User: The target is the bacterial UPF0235 protein A2539_02170, or possibly one domain of it: MIIEIKVIPNARKNEIKEENGKYKIYLNAPAVDGKANKKLIEFLAEHYKVRKSAIFIRRGEKSRHKVIQIID

The starting design is a 92-residue minibinder: MSPLERYRRGARRYRRRFRRALRRIRRAAERGDEEEFDRLGERFLEEMQRMADRMLEEFPGDEEVERELQRLKDEMLERNKEILNLLKEVNQ

This is the structural model for those sequences.
């Protein structure tokens, strides 16, 4: 499964919302960087009920706009 | 030396490291050791992300490098998927 997301940093809590076939991920992290990516992976793993090792950032490692692959 | 050749030289070292990491992850999966599989897999993915970040910084806007980097990421991801399926089989 491959999803396209937009990360919104500095959120009060971690949330995922779908808008017009795209996903917005509100992340309780101060920036879009390596630490934020780790929190993003943790959140997506919990949300999709998969292992963290099943989630991979295919594109946009340093961008708010990311392509995520989820292996179930 | 061209940018693509420089990328390929560096990527060869990363490929060797990734193959070693995948062998360790496979051994954990063969034992059914979910905790070690997750720990090693998480570290492997972090290393791949760090490598990708570095290559995009070193070769900004280079479409050939970006295409080959994506191919490497897809190859490694396919290997990890195969190992995850093995873990699921062992733990049935």
């Amino acid at each position: 499964m491959i999803i396209e997301i937009k990360v919104i940093p500095n959120a009060r809590k971690n949330e995922i919302k779908e808008e017009n076939g795209k996903y917005k991920i509100y992340l309780n992290a101060p920036a879009v960087d390596g630490k934020a990516n780790k929190k993003l992976i943790e959140f997506l793993a919990e949300h999709y009920k998969v292992r963290k090792s099943a989630i991979f950032i295919r594109r946009g490692e340093k961008s708010r706009h990311k392509v995520i692959q989820i292996i179930d | 030396m061209s940018p693509l050749e420089r990328y390929r030289r560096g990527a060869r070292r990363y490929r060797r490291r990734f193959r070693r990491a995948l062998r360790r992850i496979r051994r954990a999966a063969e034992r059914g050791d979910e905790e070690e599989f997750d720990r090693l897999g998480e570290r492997f993915l972090e290393e791949m992300q760090r490598m990708a970040d570095r290559m995009l910084e070193e070769f900004p806007g280079d479409e050939e490098v970006e295409r080959e980097l994506q191919r490497l990421k897809d190859e490694m991801l396919e290997r990890n998927k195969e190992i995850l399926n093995l873990l699921k089989e062992v733990n049935q």

How does it sit on the target?

Reply: This helical binder has no reliable placement to begin with. All structures and outcomes here are computed predictions, untested by experiment.

User: Each round makes one substitution in the baseline, the best binder so far. Give me a call on asparagine 80 to histidine, in helix 3, where no contacts can yet be assigned: keep, cut, or indifferent?

Reply: Keep; predicted binding improves greatly, and this becomes the baseline. His80 hydrogen-bonds to the backbone of target Ser53. The ring probably reaches farther than asparagine, helping to fix the binder in one position.

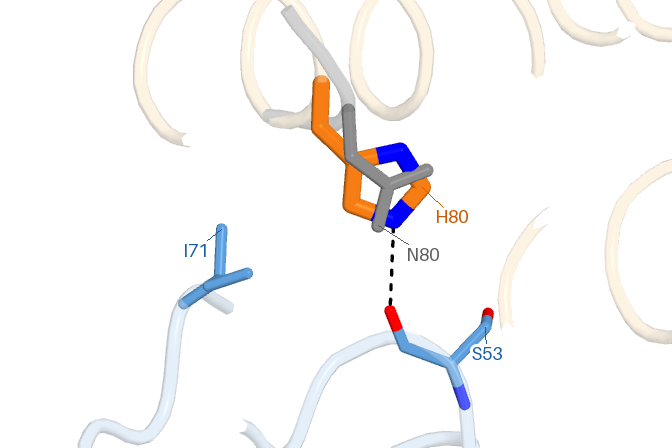
Asparagine 80 to histidine, with the old side chain gray, the new one orange, and target Ser53 and Ile71 blue. In every panel, a dashed line is a polar contact in that particular model; the description keeps to bonds found in a majority of the models.

User: Binder Glu42, in helix 2, rests against target Lys52 and Ser53. Does glutamate 42 to histidine reduce binding?

Reply: Yes, it sharply reduces predicted binding, so Glu42 stays. His42 lies against target Ile41 instead. Binder Glu34 meets target Arg51, while binder Gln49 moves from target Phe56 to Glu61. Removing a negative charge beside the target's lysine may let the helix slip.

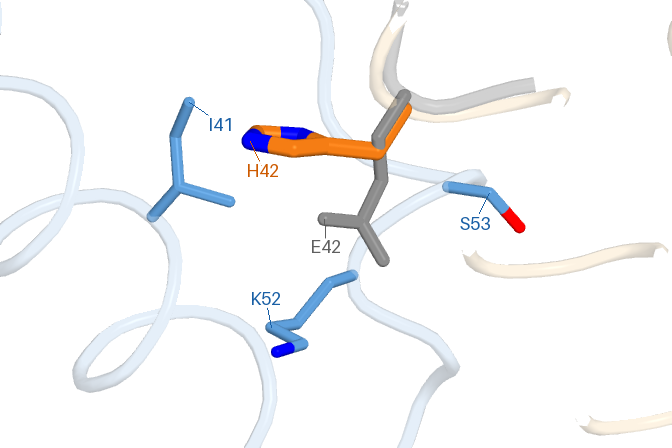
Glutamate 42 to histidine, with target Ile41, Lys52 and Ser53.

User: Binder Gln49, in helix 2, contacts target Phe56 and Ile57. With glutamine 49 to aspartate, does the binder become less sticky?

Reply: Yes, it is predicted to be far less sticky, and the baseline stands. Asp49 sits against target Glu61, where the like charges probably repel. Binder Met48 also loses target Phe56. Other contacts rearrange, including a new salt bridge from binder Lys73 to target Glu61, but apparently do not compensate.

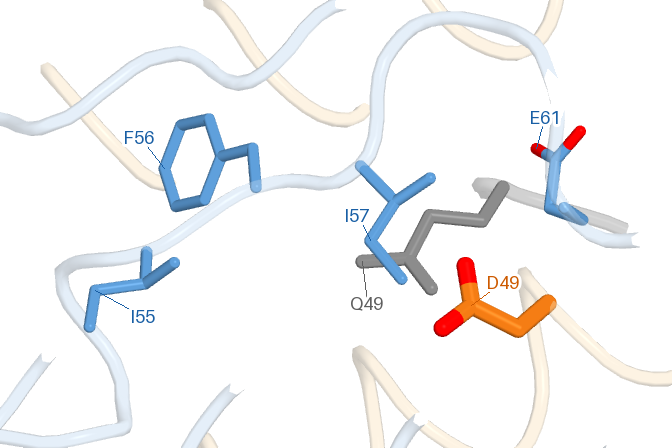
Glutamine 49 to aspartate, with target Ile55, Phe56, Ile57 and Glu61.

User: Binder Lys81, in helix 3, leans on target Ile71. Will the target be bound less tightly after lysine 81 to phenylalanine?

Reply: Yes, much less tightly in the prediction, so Lys81 remains. The binder no longer has a dependable placement, leaving no contacts to explain the loss. A rigid, wholly nonpolar ring may fit poorly here, even beside an isoleucine.

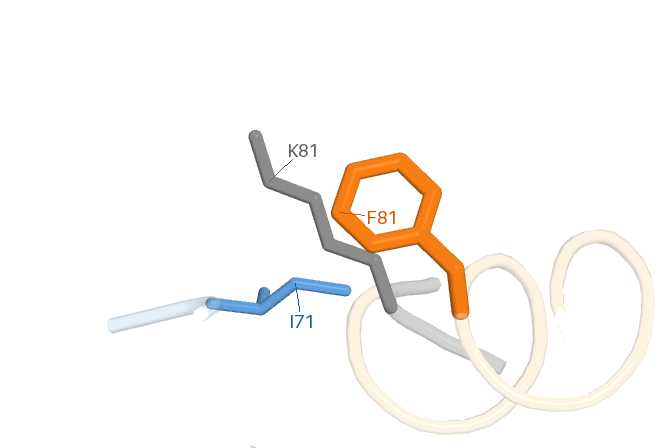
Lysine 81 to phenylalanine, with target Ile71.

User: Binder Lys88, late in helix 3, forms a salt bridge with target Asp72. Comment on whether lysine 88 to arginine favours or disfavours binding.

Reply: It is predicted to do neither, and is not adopted. Arg88 keeps the bridge but also approaches the positive target Arg51. Either basic side chain seems able to serve the aspartate.

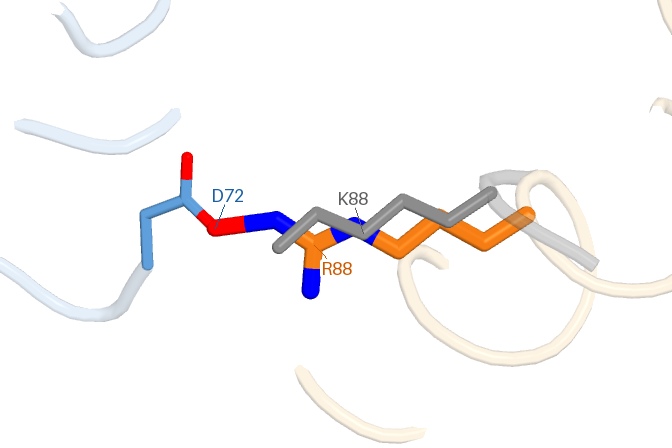
Lysine 88 to arginine, with target Asp72.

User: Binder Leu84, in helix 3, lies against target Arg51 and Asp72. Which direction does binding move with leucine 84 to phenylalanine?

Reply: Steeply downward, by the prediction, so Leu84 stays. The binder's position again becomes uncertain. The larger ring may crowd these target loops, though there are no reliable contacts to confirm that.

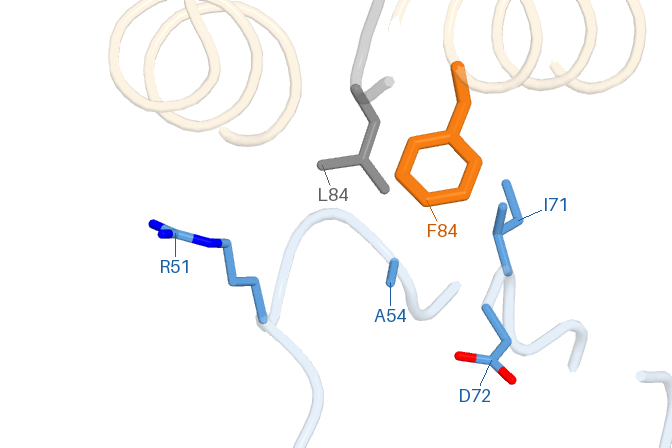
Leucine 84 to phenylalanine, with target Arg51, Ala54, Ile71 and Asp72.

User: Binder Gln70, in helix 3, hydrogen-bonds to target Arg58. What is your call on glutamine 70 to aspartate: keep, cut, or indifferent?

Reply: Keep; modelled binding improves, and Asp70 joins the baseline. It makes both a salt bridge and a backbone hydrogen bond with target Arg58. A carboxylate likely suits the positive arginine better than a neutral amide does.

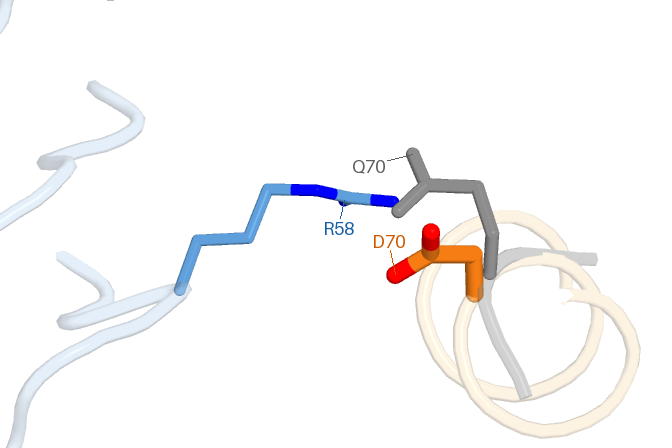
Glutamine 70 to aspartate, with target Arg58.

User: With binder Asp70 now paired to target Arg58, does aspartate 70 to phenylalanine reduce binding?

Reply: Yes, computed binding falls a long way, so Asp70 is retained. Phe70 rests on target Arg59, both bonds to target Arg58 disappear, and binder Gln49 stops packing against target Ile57. The ring's contact seems a poor exchange for a polar or charged partner to the arginine.

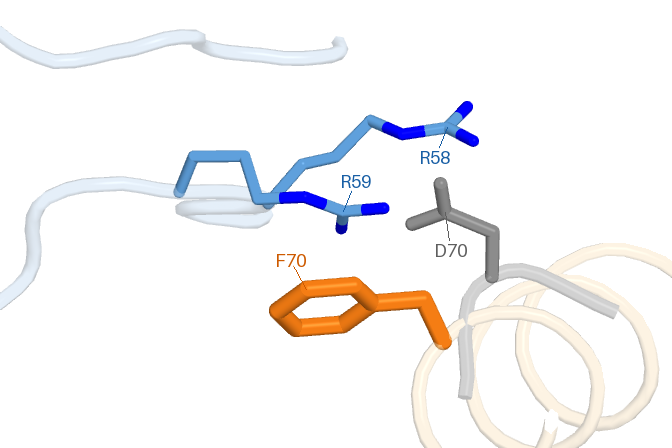
Aspartate 70 to phenylalanine, with target Arg58 and Arg59.

User: Binder Glu57, in helix 2, has a salt bridge to target Lys62. Does glutamate 57 to glutamine make the binder less sticky?

Reply: No, it is predicted to be about equally sticky, and the baseline is unchanged. Gln57 makes no lasting target contact, which suggests that the bridge contributes little, as is common for ion pairs exposed to water.

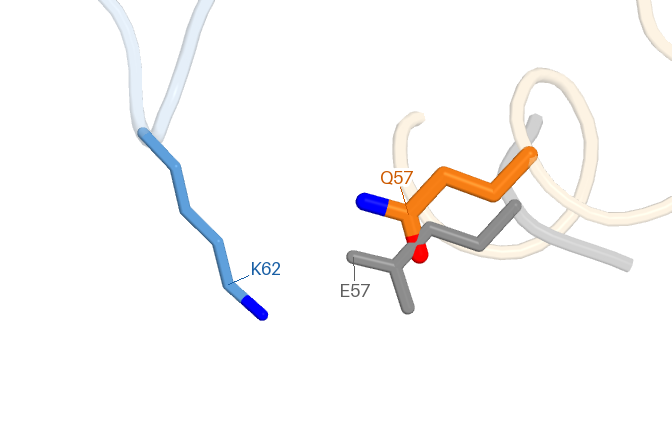
Glutamate 57 to glutamine, with target Lys62.

User: In this baseline, binder Gln49 touches target Phe56 and Ile57 and hydrogen-bonds to the latter's backbone. Will the target be held less tightly after glutamine 49 to alanine?

Reply: No, more tightly according to the prediction, so Ala49 is carried forward. It still touches target Ile57. Binder Arg50 now meets target Glu61, binder Asp53 hydrogen-bonds to the backbone of target Lys62, and binder Leu56 reaches target Arg59. A small, neutral side chain probably lets helix 2 settle closer, without the repulsion that aspartate brings.

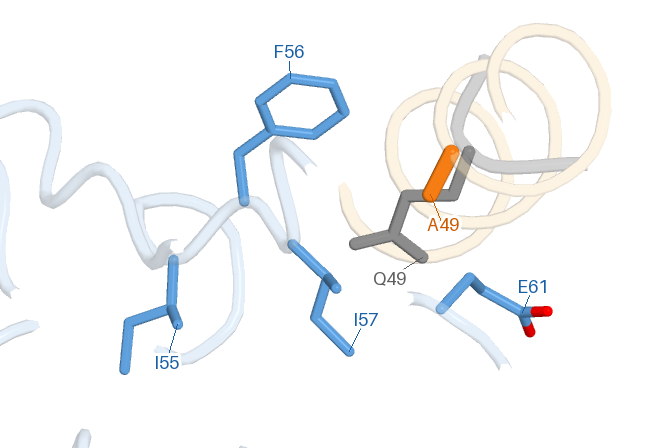
Glutamine 49 to alanine, with target Ile55, Phe56, Ile57 and Glu61.

User: Binder Lys73, in helix 3, lies along target Phe56 and Arg58, hydrogen-bonding to that arginine's backbone despite their like charges. Does lysine 73 to glutamine favour or disfavour binding?

Reply: Neither, as modelled, so Lys73 stays. Gln73 preserves the packing and backbone bond, removes the like-charge pairing and hydrogen-bonds to target Arg59, which also gains a salt bridge from binder Asp70. The contacts do not explain why these additions bring no benefit.

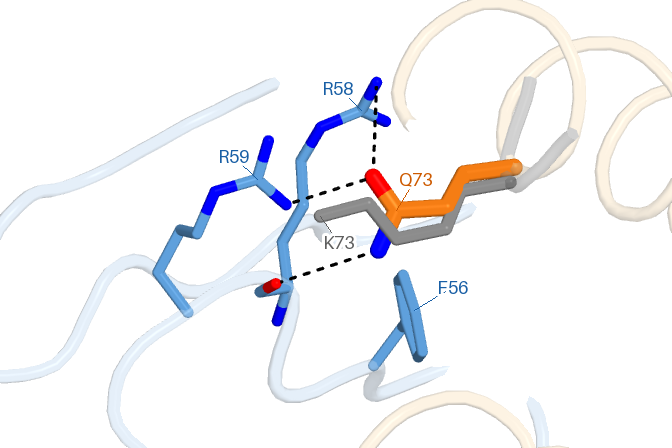
Lysine 73 to glutamine, with target Phe56, Arg58 and Arg59.

User: Binder Leu87, in helix 3, only grazes target Arg51. Which way does binding move with leucine 87 to glutamine?

Reply: Nowhere; predicted binding stays flat and the baseline holds. Gln87 hydrogen-bonds to target Arg51, and binder Leu84 picks up target Ala54 and Ile71, but binder Lys88 loses its bridge to target Asp72. The gains and the loss may cancel.

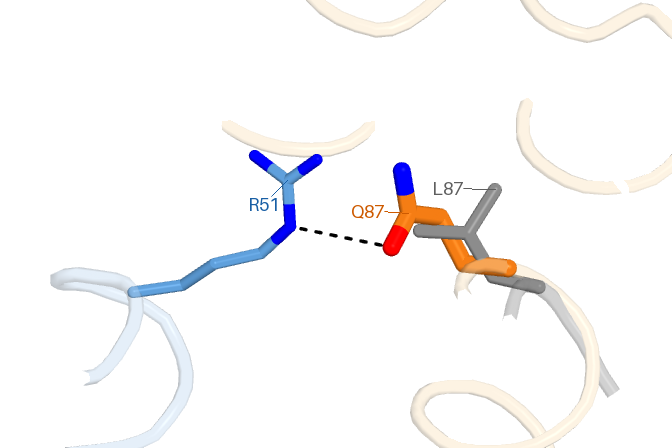
Leucine 87 to glutamine, with target Arg51.

User: Binder Asp70 holds target Arg58 through a salt bridge and a backbone hydrogen bond. Keep, cut, or indifferent on aspartate 70 to glutamate?

Reply: Indifferent; expected binding is level, so Asp70 remains. Glu70 keeps the salt bridge without the backbone bond. Since glutamine and phenylalanine both fare worse than aspartate, negative charge appears to matter more here than exact length.

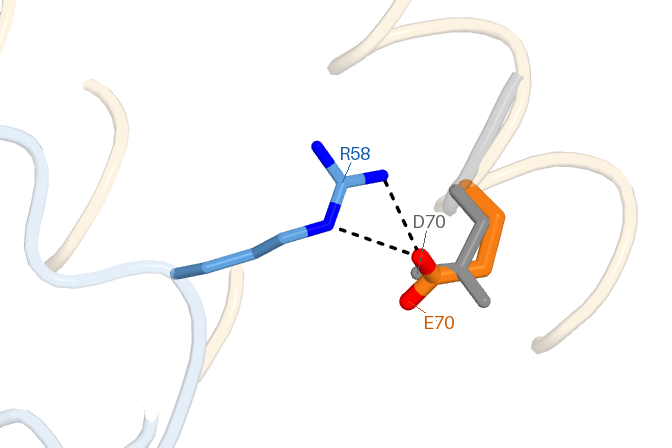
Aspartate 70 to glutamate, with target Arg58.

User: Binder Glu66, early in helix 3, forms a salt bridge with target Arg59. Does glutamate 66 to aspartate reduce binding?

Reply: No, predicted binding holds, though the substitution is not adopted. Asp66 makes the same bridge, perhaps because the flexible arginine can meet a shorter acid. Binder Ala49 gains target Phe56, while binder Asp53 loses its bond to target Lys62 and binder Leu56 leaves target Arg59.

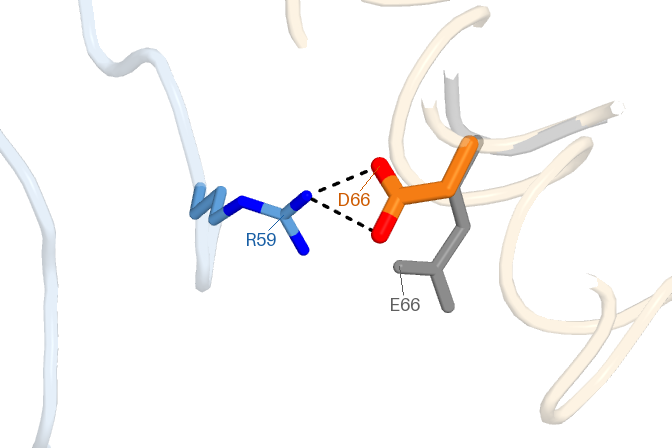
Glutamate 66 to aspartate, with target Arg59.

User: Binder Asp38, in helix 2, has a salt bridge to target Arg51 and a hydrogen bond to target Ser53. With aspartate 38 to histidine, is the binder less sticky?

Reply: Yes, far less sticky in the prediction, so Asp38 stays. His38 keeps the hydrogen bond but merely rests against the arginine. The salt bridges from binder Glu34 to target Arg51 and binder Arg50 to target Glu61 also go, as does the bond from binder Asp53 to target Lys62. The charge at position 38 probably helps anchor the whole helix.

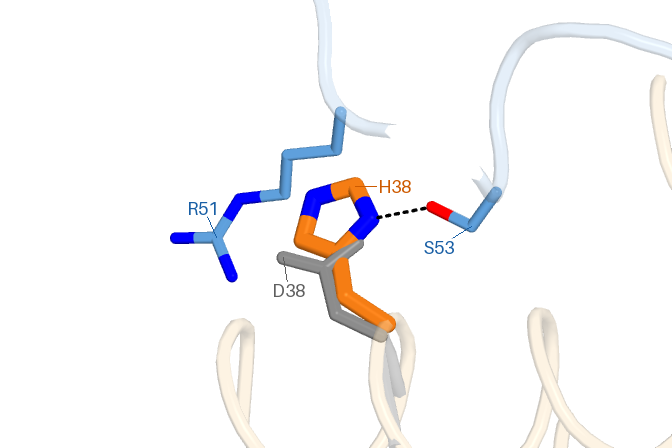
Aspartate 38 to histidine, with the old binder overlaid on the new pose beside target Arg51 and Ser53.

User: Binder Lys81 still leans on target Ile71. Will the target be bound less tightly after lysine 81 to histidine?

Reply: No, about equally tightly as computed, leaving the baseline as it is. His81 keeps that contact, binder His80 also reaches target Ile71, and binder Leu77 shifts from there to target Gln69. A ring can therefore fit, and phenylalanine's trouble may be its greater size or lack of polarity.

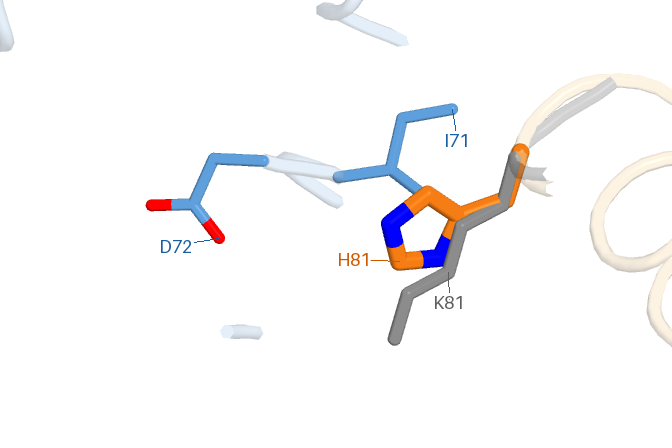
Lysine 81 to histidine, with target Ile71 and Asp72.

User: Binder Leu77, in helix 3, sits on target Phe56 and Ile71. Comment on whether leucine 77 to methionine favours or disfavours binding.

Reply: It does neither in the prediction, so Leu77 remains. Met77 covers the same pair plus target Gln69, and binder His80 and Leu84 both gain target Ile71. Either hydrophobic side chain seems to cover this patch adequately.

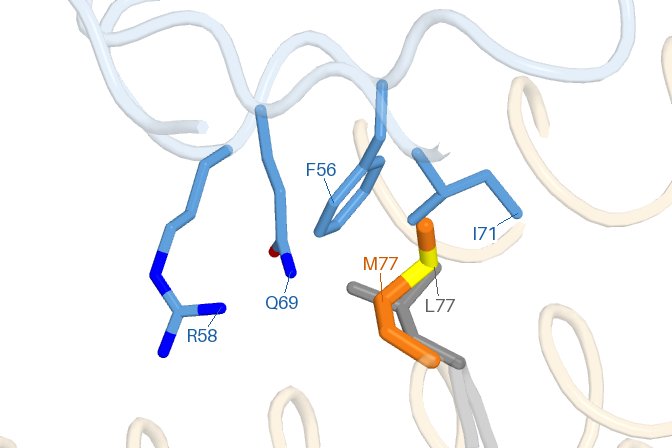
Leucine 77 to methionine, with target Phe56, Arg58, Gln69 and Ile71.

User: Binder Glu34, in helix 2, forms a salt bridge with target Arg51. Which direction does binding move with glutamate 34 to aspartate?

Reply: Modelled binding stays flat, and Glu34 is retained. Asp34 forms the same bridge, so the acid's length appears unimportant here.

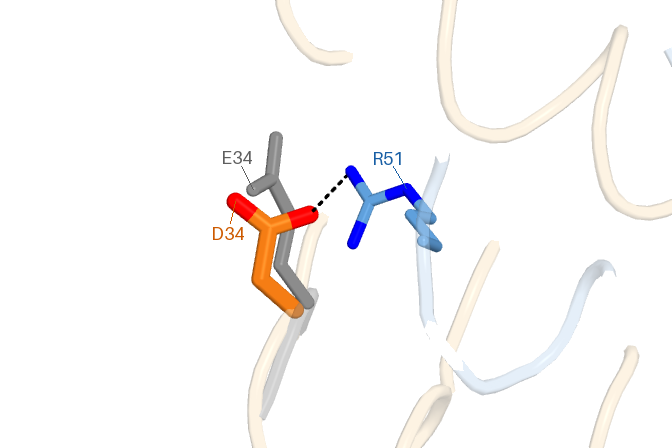
Glutamate 34 to aspartate, with target Arg51.

User: Binder Glu57 now only brushes target Lys62. Give me a call on glutamate 57 to aspartate: keep, cut, or indifferent?

Reply: Indifferent; predicted binding is about the same, and the baseline stands. Like glutamine, Asp57 finds no steady partner, again suggesting a peripheral position. Binder Ala49 gains contact with target Phe56, to no evident effect.

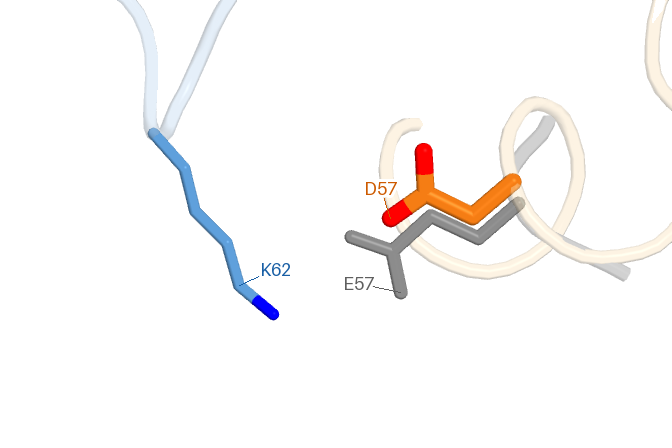
Glutamate 57 to aspartate, with target Lys62.

User: Which design comes out best overall?

Reply: The one combining asparagine 80 to histidine, glutamine 70 to aspartate and glutamine 49 to alanine: MSPLERYRRGARRYRRRFRRALRRIRRAAERGDEEEFDRLGERFLEEMARMADRMLEEFPGDEEVERELDRLKDEMLERHKEILNLLKEVNQ

It is predicted to bind far better than the start, with helices 2 and 3 confidently placed over the target strand from Ile55 to Arg59 and the nearby loops.

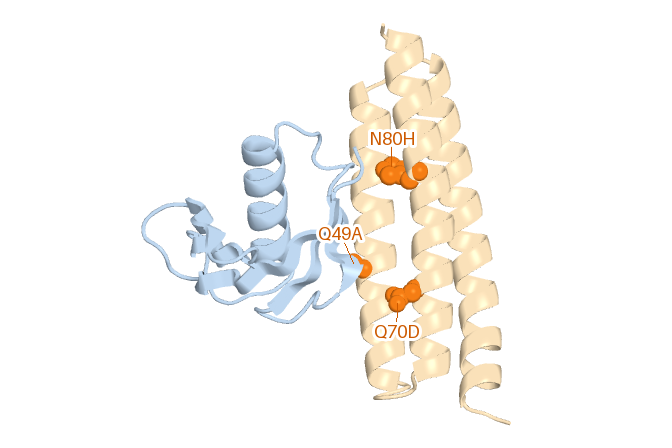
The whole final complex, with the target pale blue, the binder pale orange, and the side chains that differ from the start as orange spheres.

User: What does this target want from a binder?

Reply: The predictions favour a hydrophobic centre surrounded by matched charges. Binder Leu45, Met48, Lys73 and Leu77 gather on target Phe56, with glutamine tolerated at 73 and methionine at 77. Alanine is preferred at binder position 49, against target Ile57, and histidine at 80, where it reaches the backbone of target Ser53.

Around that centre, they favour acids facing the target's basic residues: binder Asp38 for target Arg51, binder Glu42 for target Lys52, and binder Asp70 for target Arg58. Either acid serves at binder positions 34, 66 and 70, and either lysine or arginine at 88, opposite target Asp72. Binder positions 57 and 87 appear to matter little.

They argue against histidine in place of the acids at 38 and 42, aspartate at 49 near target Glu61, and phenylalanine at 70, 81 or 84. Extra contacts alone often leave predicted binding unchanged, so the better guide seems to be side chains whose charge and size let both helices stay seated.